# Nanobody variants against an alphaproteobacterial cupin

The target was a cupin from Alphaproteobacteria.

Target sequence: MCGAHNQDDTNLATGTLQVDDERVRITRYDFQPGQETGWHRHEYPYAVVPLVDGTLRIVDAQGEKLVPLSAGISYSRPAGVEHNVFNGGQAHMAFVEVEMKG

Starting nanobody, numbered sequentially along the chain: EVQLLESGGGEVQPGGSLRLSCAASGFTISDYFLSWYRQAPGKQREWVSTILPNGRTLYAESVKGRFTISRDNAKNTLYLQMSSLRAEDTAVYYCAASKYMWDEPSDFDYWGQGTLVTVKP

Modelled complex:
């Protein structure tokens, strides 16, 4: 559960690297409620493929926003996006991130 | 010309109900991701609910169980049924439409002008 100190020294989502070759990097992310990626910048353009319905809370230089995700409804973002991504919902969140190296 | 026009806002007592409408002209809503956003005084605009082209619905945690998004394709109109209203629901409510699933409000194709909902203390 979010805020449970005795389970973790950090509140980071779990990234499971699935592919990292010369063309793509594919990582599955799993978030318990309230977990976060940590602040990061995307070196490559990327697609997000949600595995469940849910809500992300995204913090960037412009502030924070809630972003709905629907299972199987993908979207993409350019290189250079810089933010911290939280699970903004009450249930487990999971999505696959596909980074396109060129 | 494309237009989204919200209506149905007003004053209501706590625990009351309102139904907001968003009439679309100049495009057909059935193929769009349709959303409601709200902005309270002094706060950032926040996402409330989305209905997808396939009919699935999504809600912010703060409104789940109290608000229902729906649409009537024949009338080209999006709705938000609000129940069990609370003071924190006071805001200007906006409808928005996008052809794609996006994570940035600035990427939406069309926005309405907003309708004010006031929940009395």
């Amino acid at each position: 559960m979010c805020g449970a100190h005795n389970q973790d020294d950090t509140n980071l989502a779990t990234g499971t690297l699935q592919v990292d070759d010369e063309r793509v990097r594919i990582t599955r992310y799993d978030f318990q409620p309230g977990q976060e990626t940590g602040w990061h910048r995307h070196e490559y353009p990327y697609a997000v493929v949600p595995l469940v319905d849910g809500t992300l809370r995204i913090v960037d230089a412009q502030g924070e926003k809630l972003v709905p995700l629907s299972a199987g409804i993908s979207y993409s973002r350019p290189a250079g996006v810089e933010h911290n991504v939280f699970n903004g919902g009450q249930a487990h969140m999971a999505f696959v991130e596909v980074e396109m190296k060129g | 010309e494309v237009q989204l026009l919200e209506s149905g806002g007003g004053e209501v007592q706590p625990g009351g109900s309102l139904r907001l409408s968003c009439a679309a002209s100049g495009f057909t809503i059935s193929d769009y991701f349709l959303s409601w956003y709200r902005q309270a005084p002094g706060k950032q605009r926040e996402w409330v609910s989305t209905i997808l082209p396939n009919g699935r619905t999504l809600y912010a945690e703060s409104v789940k169980g109290r608000f229902t998004i729906s649409r009537d394709n024949a009338k080209n109109t999006l709705y938000l049924q609000m129940s069990s209203l609370r003071a924190e629901d006071t805001a200007v409510y906006y409808c928005a439409a996008s052809k794609y699933m996006w994570d940035e409000p600035s990427d939406f194709d069309y926005w309405g002008q907003g309708t004010l909902v006031t929940v009395k203390p």

None of these binders was made or assayed, so every structure and every effect on binding described here is a computed prediction.

## 1. R56F

The first candidate carried R56F in CDR2, and its modelled interaction was weaker than that of the starting design, which served as the reference. The binder's Arg56 had formed a salt bridge with target Asp53 and hydrogen bonds to target Ser70 and the backbone of Ala71. Phenylalanine offers neither a charge nor a side-chain hydrogen-bond donor, so it probably suited this polar loop region poorly. The candidate could not be placed on the target with confidence, leaving its own contacts unknown.

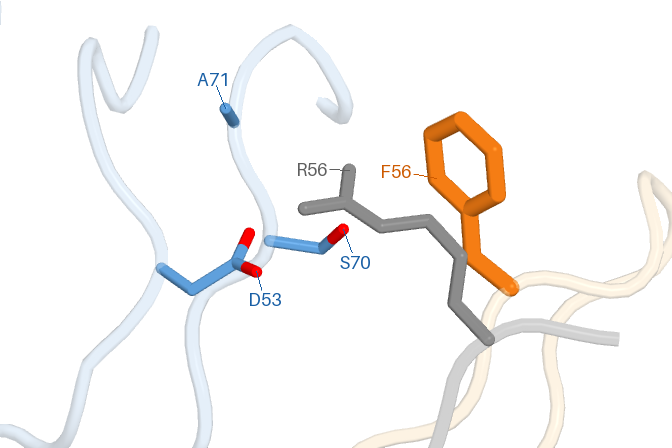
Close-up of R56F, with the old side chain in gray, the new one in orange and target residues Asp53, Ser70 and Ala71 in blue. Only one of the repeated predictions is pictured each time, with dashes for its possible hydrogen bonds; a bond that most other predictions lack is treated as absent in the text.

## 2. L58I

L58I, also in CDR2, weakened the modelled interaction. In the reference, the binder's Leu58 rested against target Asp53 and Pro68. Isoleucine is just as large and similarly hydrophobic, but it branches closer to the backbone, which may have spoiled the fit against the proline ring. No reliable pose emerged to test that inference.

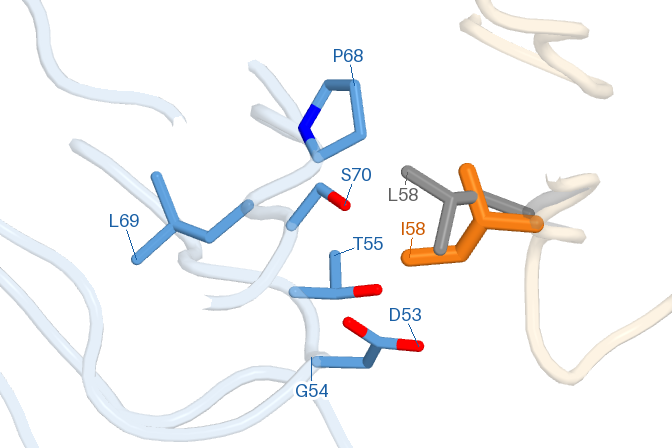
L58I, with the variant laid onto the earlier design's pose near target Asp53, Thr55, Pro68 and Ser70.

## 3. E104R

The modelled interaction got weaker with E104R, a charge reversal in CDR3. The binder's Glu104 had made salt bridges with target Lys65 and Arg77, although it also lay near the like charge of target Asp60. Arginine might have complemented that aspartate, but it would also have brought a long, positive side chain up to the basic residues. Repulsion or crowding was a plausible cause, though the candidate's binding geometry remained uncertain.

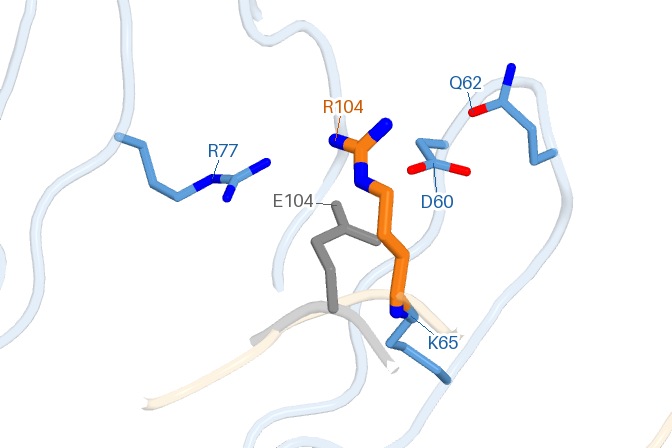
E104R beside target Asp60, Gln62, Lys65 and Arg77.

## 4. D107G

With D107G in CDR3, the candidate had a weaker modelled interaction than the reference. The binder's Asp107 had paired with target Arg77 in a salt bridge. Glycine removes the carboxylate and gives the backbone more freedom, so either lost attraction or a looser loop could have been responsible. Without a dependable model of the complex, these possibilities could not be separated.

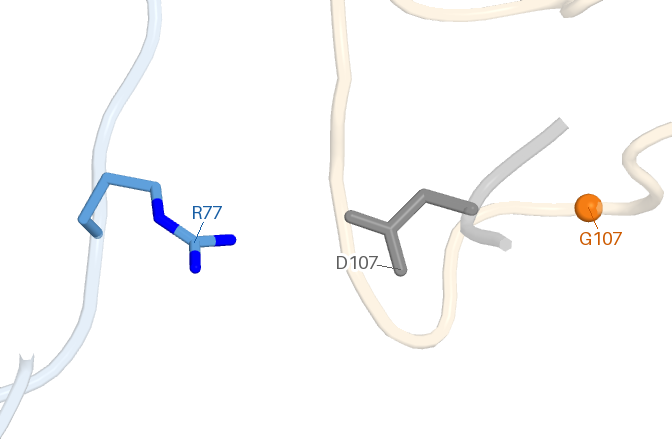
D107G and target Arg77, with the variant superimposed on the earlier design's pose.

## 5. R56H

R56H returned to CDR2 and made the modelled interaction weaker. Histidine can form hydrogen bonds, but it is shorter than arginine and mostly uncharged at neutral pH. It probably could not replace the salt bridge to target Asp53 while also reaching Ser70 and Ala71. Although the candidate's placement was unresolved, the result suggested that polarity alone was not enough at this position.

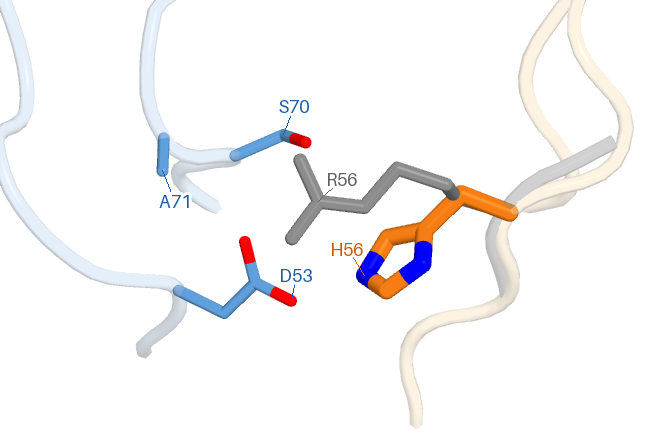
R56H, overlaid on the earlier design's pose with target Asp53, Ser70 and Ala71.

## 6. D103I

D103I in CDR3 left the modelled interaction about as strong as before. The binder's Asp103 had lain against target Val67 and Arg77, with a salt bridge to Arg77 and a backbone hydrogen bond to target Lys65. Ile103 gave up those polar links but kept the packing and extended it to target Tyr75.

Its neighbours in the binder adjusted. Trp102 met target Pro68 as Met101 left Pro68 and Leu69, and Glu104 exchanged its salt bridge with target Lys65 for simple packing. Added nonpolar contact may have roughly offset the lost electrostatics. The starting design remained the reference.

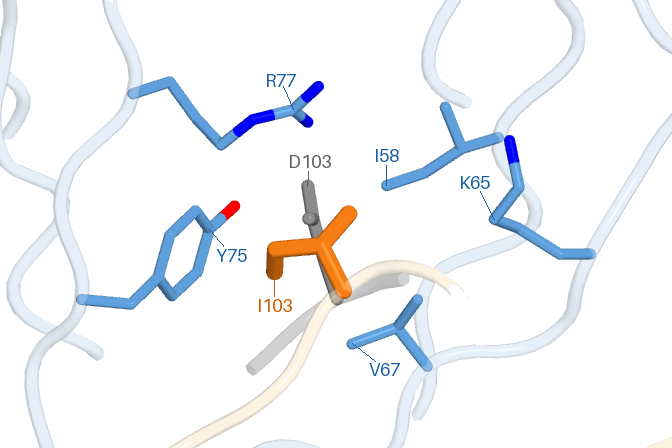
D103I among target Ile58, Lys65, Val67, Tyr75 and Arg77.

## 7. D103E

D103E made the modelled interaction much stronger. One methylene longer than aspartate, the binder's Glu103 kept the salt bridge to target Arg77 and the packing against Val67 and Arg77. It also reached target Ile58 and Tyr75, forming a hydrogen bond with the tyrosine, while the backbone hydrogen bond to target Lys65 disappeared.

As in the previous candidate, the binder's Trp102 gained contact with target Pro68, Glu104 settled against target Lys65, and Met101 withdrew from target Pro68 and Leu69. Those shared shifts were therefore unlikely to explain the gain by themselves. More probably, glutamate combined a negative charge with enough reach to fill the site. This candidate became the reference.

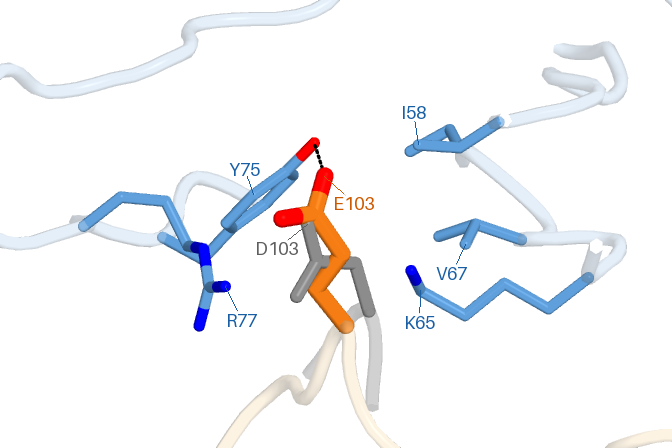
D103E with target Ile58, Lys65, Val67, Tyr75 and Arg77 around it.

## 8. E103N

Against the new reference, E103N gave a much weaker modelled interaction. The binder's Asn103 still touched target Tyr75 and Arg77 and hydrogen-bonded to them, but it made no salt bridge and fell short of target Ile58 and Val67. Elsewhere in the binder, Met101 regained target Pro68, Asp107 paired with target Arg77, and Glu104 no longer sat close to target Asp60. None of this made up the difference, suggesting that a short, neutral amide could not stand in for glutamate's length and charge.

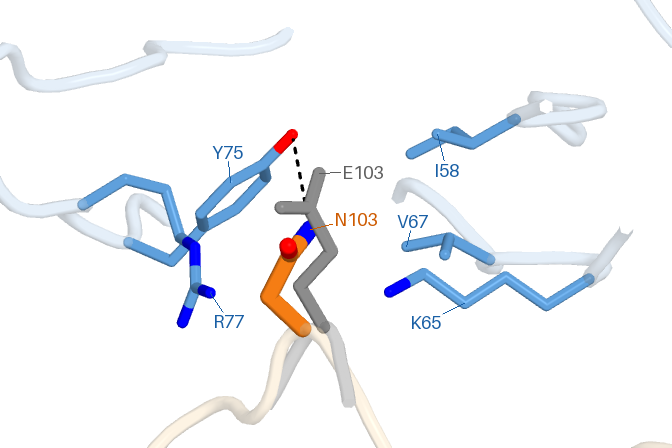
E103N facing target Ile58, Lys65, Val67, Tyr75 and Arg77.

## 9. L52T

The CDR2 mutation L52T weakened the modelled interaction. The binder's Leu52 had leaned on target Ile73, whereas the smaller, more polar Thr52 only grazed target Ser70. Reduced hydrophobic cover near that target loop was a reasonable explanation, and leucine was retained.

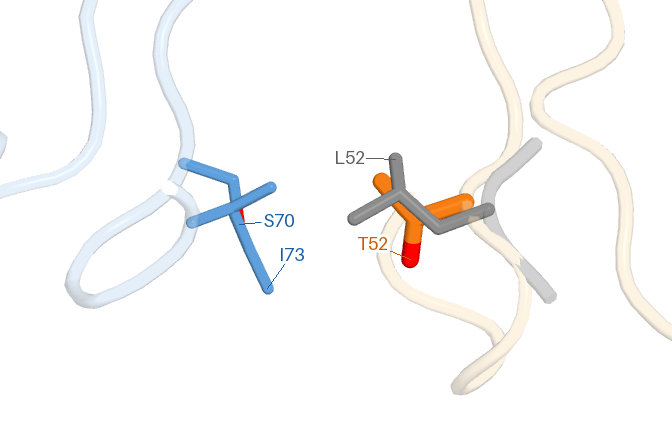
L52T next to target Ser70 and Ile73.

## 10. R56S and E103L

When R56S and E103L were combined, the modelled interaction became much weaker. The pair removed the binder's charged partner for target Asp53 in CDR2 and one for target Arg77 in CDR3. Serine is short and neutral, while leucine could offer packing but not glutamate's hydrogen bond to target Tyr75. No trustworthy pose was obtained, and because neither mutation was tried alone, the loss could not be divided between them.

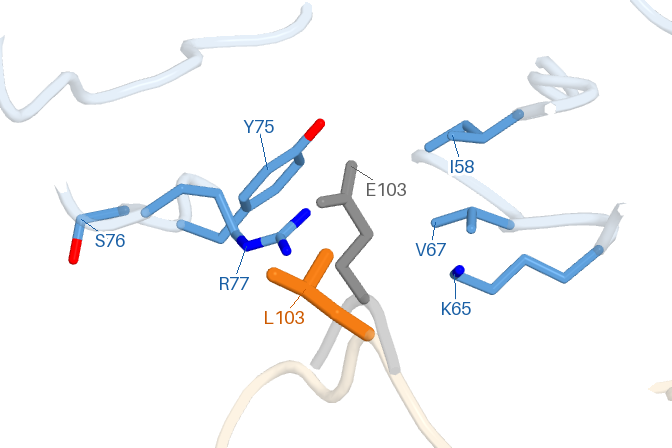
E103L with target Ile58, Lys65, Val67, Tyr75, Ser76 and Arg77.

## 11. R56K

A stronger modelled interaction followed from R56K. Like the arginine before it, the binder's Lys56 formed a salt bridge with target Asp53 and a hydrogen bond to target Ser70. Nearby, binder Leu52 lost its contact with target Ile73, and binder Leu58 lost its contact with target Asp53.

Retaining the positive charge probably explained why lysine was tolerated where phenylalanine and histidine were not, but the contacts did not show why it surpassed arginine. The reference now carried D103E and R56K.

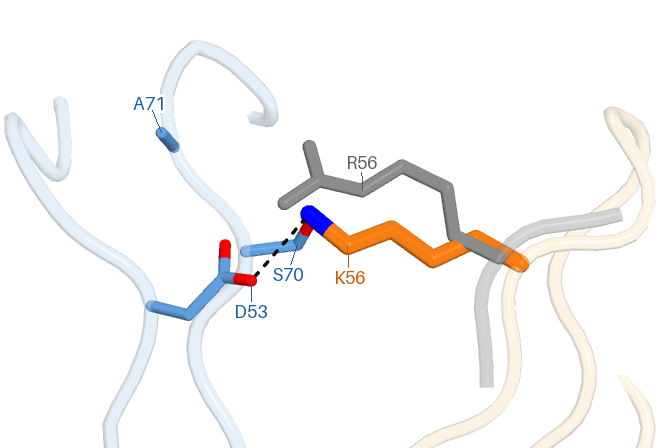
R56K alongside target Asp53, Ser70 and Ala71.

## 12. E104W

E104W in CDR3 left the modelled interaction weaker than the reference's. The binder's Glu104 had lain along target Lys65 and Arg77 and formed salt bridges with them. Trp104 merely brushed Arg77, and binder Met101 lost touch with target Ser74. The bulky, neutral ring apparently found no useful surface in this basic patch, and removing the like-charge approach to target Asp60 did not compensate.

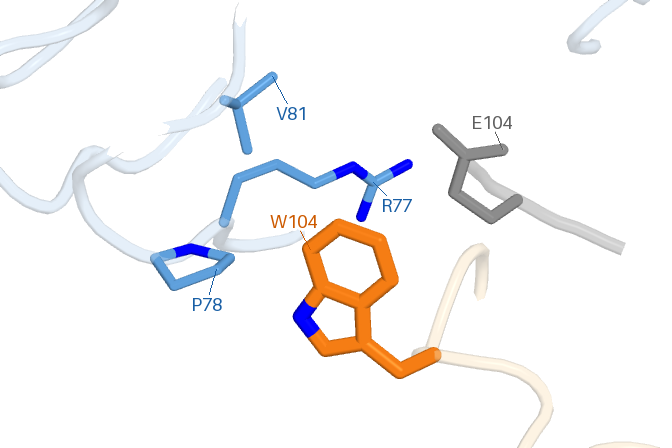
E104W near target Arg77, Pro78 and Val81, with the old binder laid onto the new pose.

## 13. E103W

The modelled interaction weakened sharply with E103W. The binder's Glu103 had fitted among target Ile58, Val67, Tyr75 and Arg77, pairing its charge with the arginine. A rigid indole lacks that charge and was probably too large for the same space. This reading rested on the reference's contacts, since the candidate had no convincing bound arrangement.

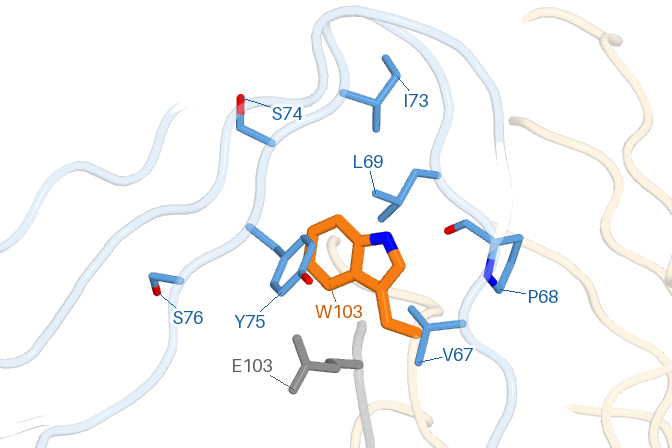
E103W, with the variant placed on the earlier design's pose near target Val67, Pro68, Leu69, Ile73 and Tyr75.

## 14. M101L

M101L, a conservative mutation in CDR3, produced a weaker modelled interaction. The binder's Met101 had stretched along target Ile73, Ser74 and Tyr75. Leu101 kept Ile73 but otherwise lay against target Pro68 and Leu69. At the same time, binder Leu58 and Trp102 lost their contact with Pro68, and binder Glu103 came away from target Val67. The branched side chain may have disturbed its neighbours' packing in a way that flexible, unbranched methionine did not.

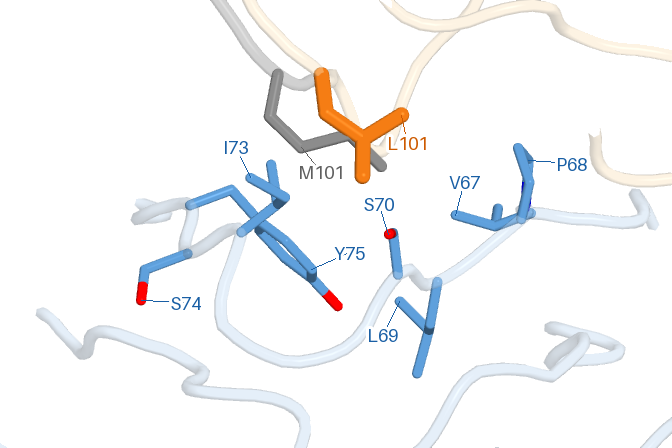
M101L against target Val67, Pro68, Leu69, Ile73, Ser74 and Tyr75.

## 15. W102R and E104D

Together, the CDR3 mutations W102R and E104D strengthened the modelled interaction. The binder's Trp102 had rested on target Pro68, while Arg102 held no consistent contact with the target. Binder Asp104 only skimmed target Lys65 and Arg77, without the earlier salt bridges or the close approach to target Asp60. Meanwhile, binder Glu103 gained a salt bridge to target Lys65 and lost its hydrogen bond to Tyr75, and binder Met101 left target Ser74.

The shorter acid may have eased repulsion from Asp60 and freed Lys65 to pair with Glu103. An effect of Arg102 on the loop was also possible, and neither mutation could be credited alone. Both were carried into the reference.

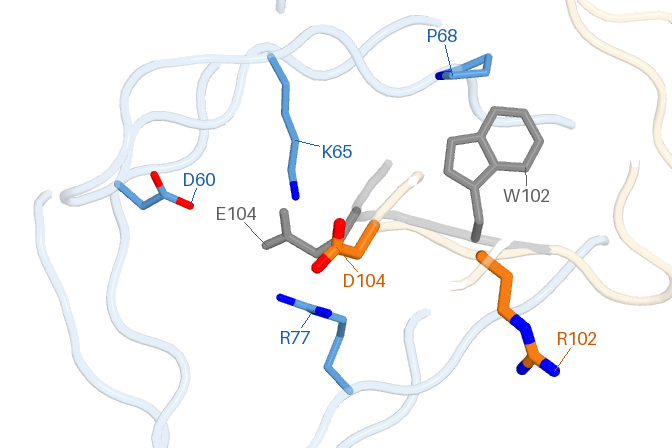
E104D and W102R with target Asp60, Lys65, Pro68 and Arg77.

## 16. K56N and P105Y

The candidate with K56N in CDR2 and P105Y in CDR3 had a much weaker modelled interaction. The binder's Asn56 kept the hydrogen bond to target Ser70 but lost the salt bridge to Asp53, although binder Leu58 regained contact with that aspartate. Binder Pro105 had made only glancing contact with target Lys65, and Tyr105 found no lasting partner.

Loss of the positive charge fitted the other results at position 56. However, replacing proline could also have changed the shape of CDR3, so the cause was not isolated. Neither mutation was kept.

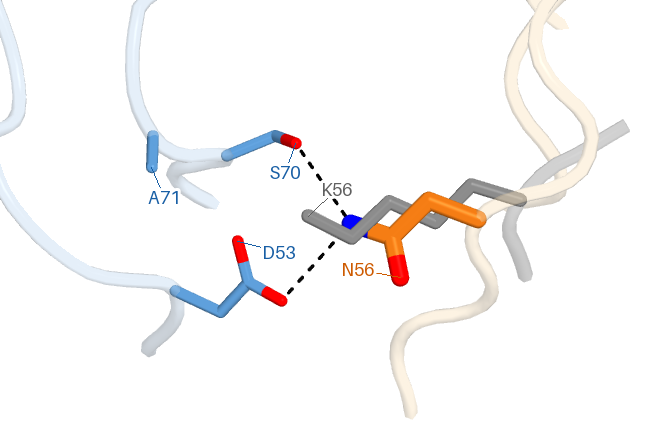
K56N near target Asp53, Ser70 and Ala71.

## The best design

Candidate 15 ranked highest overall, carrying R56K, W102R, D103E and E104D. Its modelled interaction was much stronger than the starting design's, and its interface was predicted with confidence.

Final sequence: EVQLLESGGGEVQPGGSLRLSCAASGFTISDYFLSWYRQAPGKQREWVSTILPNGKTLYAESVKGRFTISRDNAKNTLYLQMSSLRAEDTAVYYCAASKYMREDPSDFDYWGQGTLVTVKP

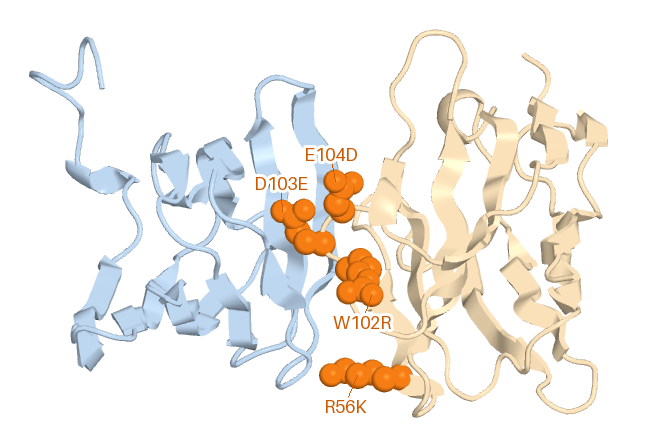
The whole final complex, with the target in pale blue, the binder in pale orange and the side chains that differ from the start as orange spheres.

## What this target wants from a binder

The predictions favored charged anchors in CDR2 and CDR3, supported by hydrophobic packing. At binder position 103 they preferred glutamate, which in the final design paired with target Lys65 and Arg77 while lying against Ile58, Val67 and Tyr75. Aspartate, isoleucine, asparagine and tryptophan all fared much less well. At binder position 56 they favored a positive side chain able to reach target Asp53 and Ser70, with lysine ahead of arginine. Every candidate with a neutral residue there lost ground.

In the final hydrophobic contacts, binder Phe33 and Met101 covered target Ile73, Met101 also met target Tyr75, and binder Trp47 and Leu58 rested on target Pro68. The binder's framework Gln44 added a hydrogen bond to the backbone of target Gln62. Phe33, Gln44 and Trp47 were never varied, but where packing residues were tested, shape appeared to matter: the predictions favored keeping Leu52, Leu58 and Met101, and even L58I and M101L were setbacks.

Elsewhere in CDR3, the predictions favored an acid at position 104 over arginine or tryptophan, with Asp104 and Arg102 as the best pair tested. They also preferred Asp107 to glycine, although its salt bridge was absent from the final interface. On this computed evidence, the changes to avoid were neutralizing position 56, replacing Glu103, putting bulky side chains at 103 or 104, and altering the branching of the hydrophobic contacts.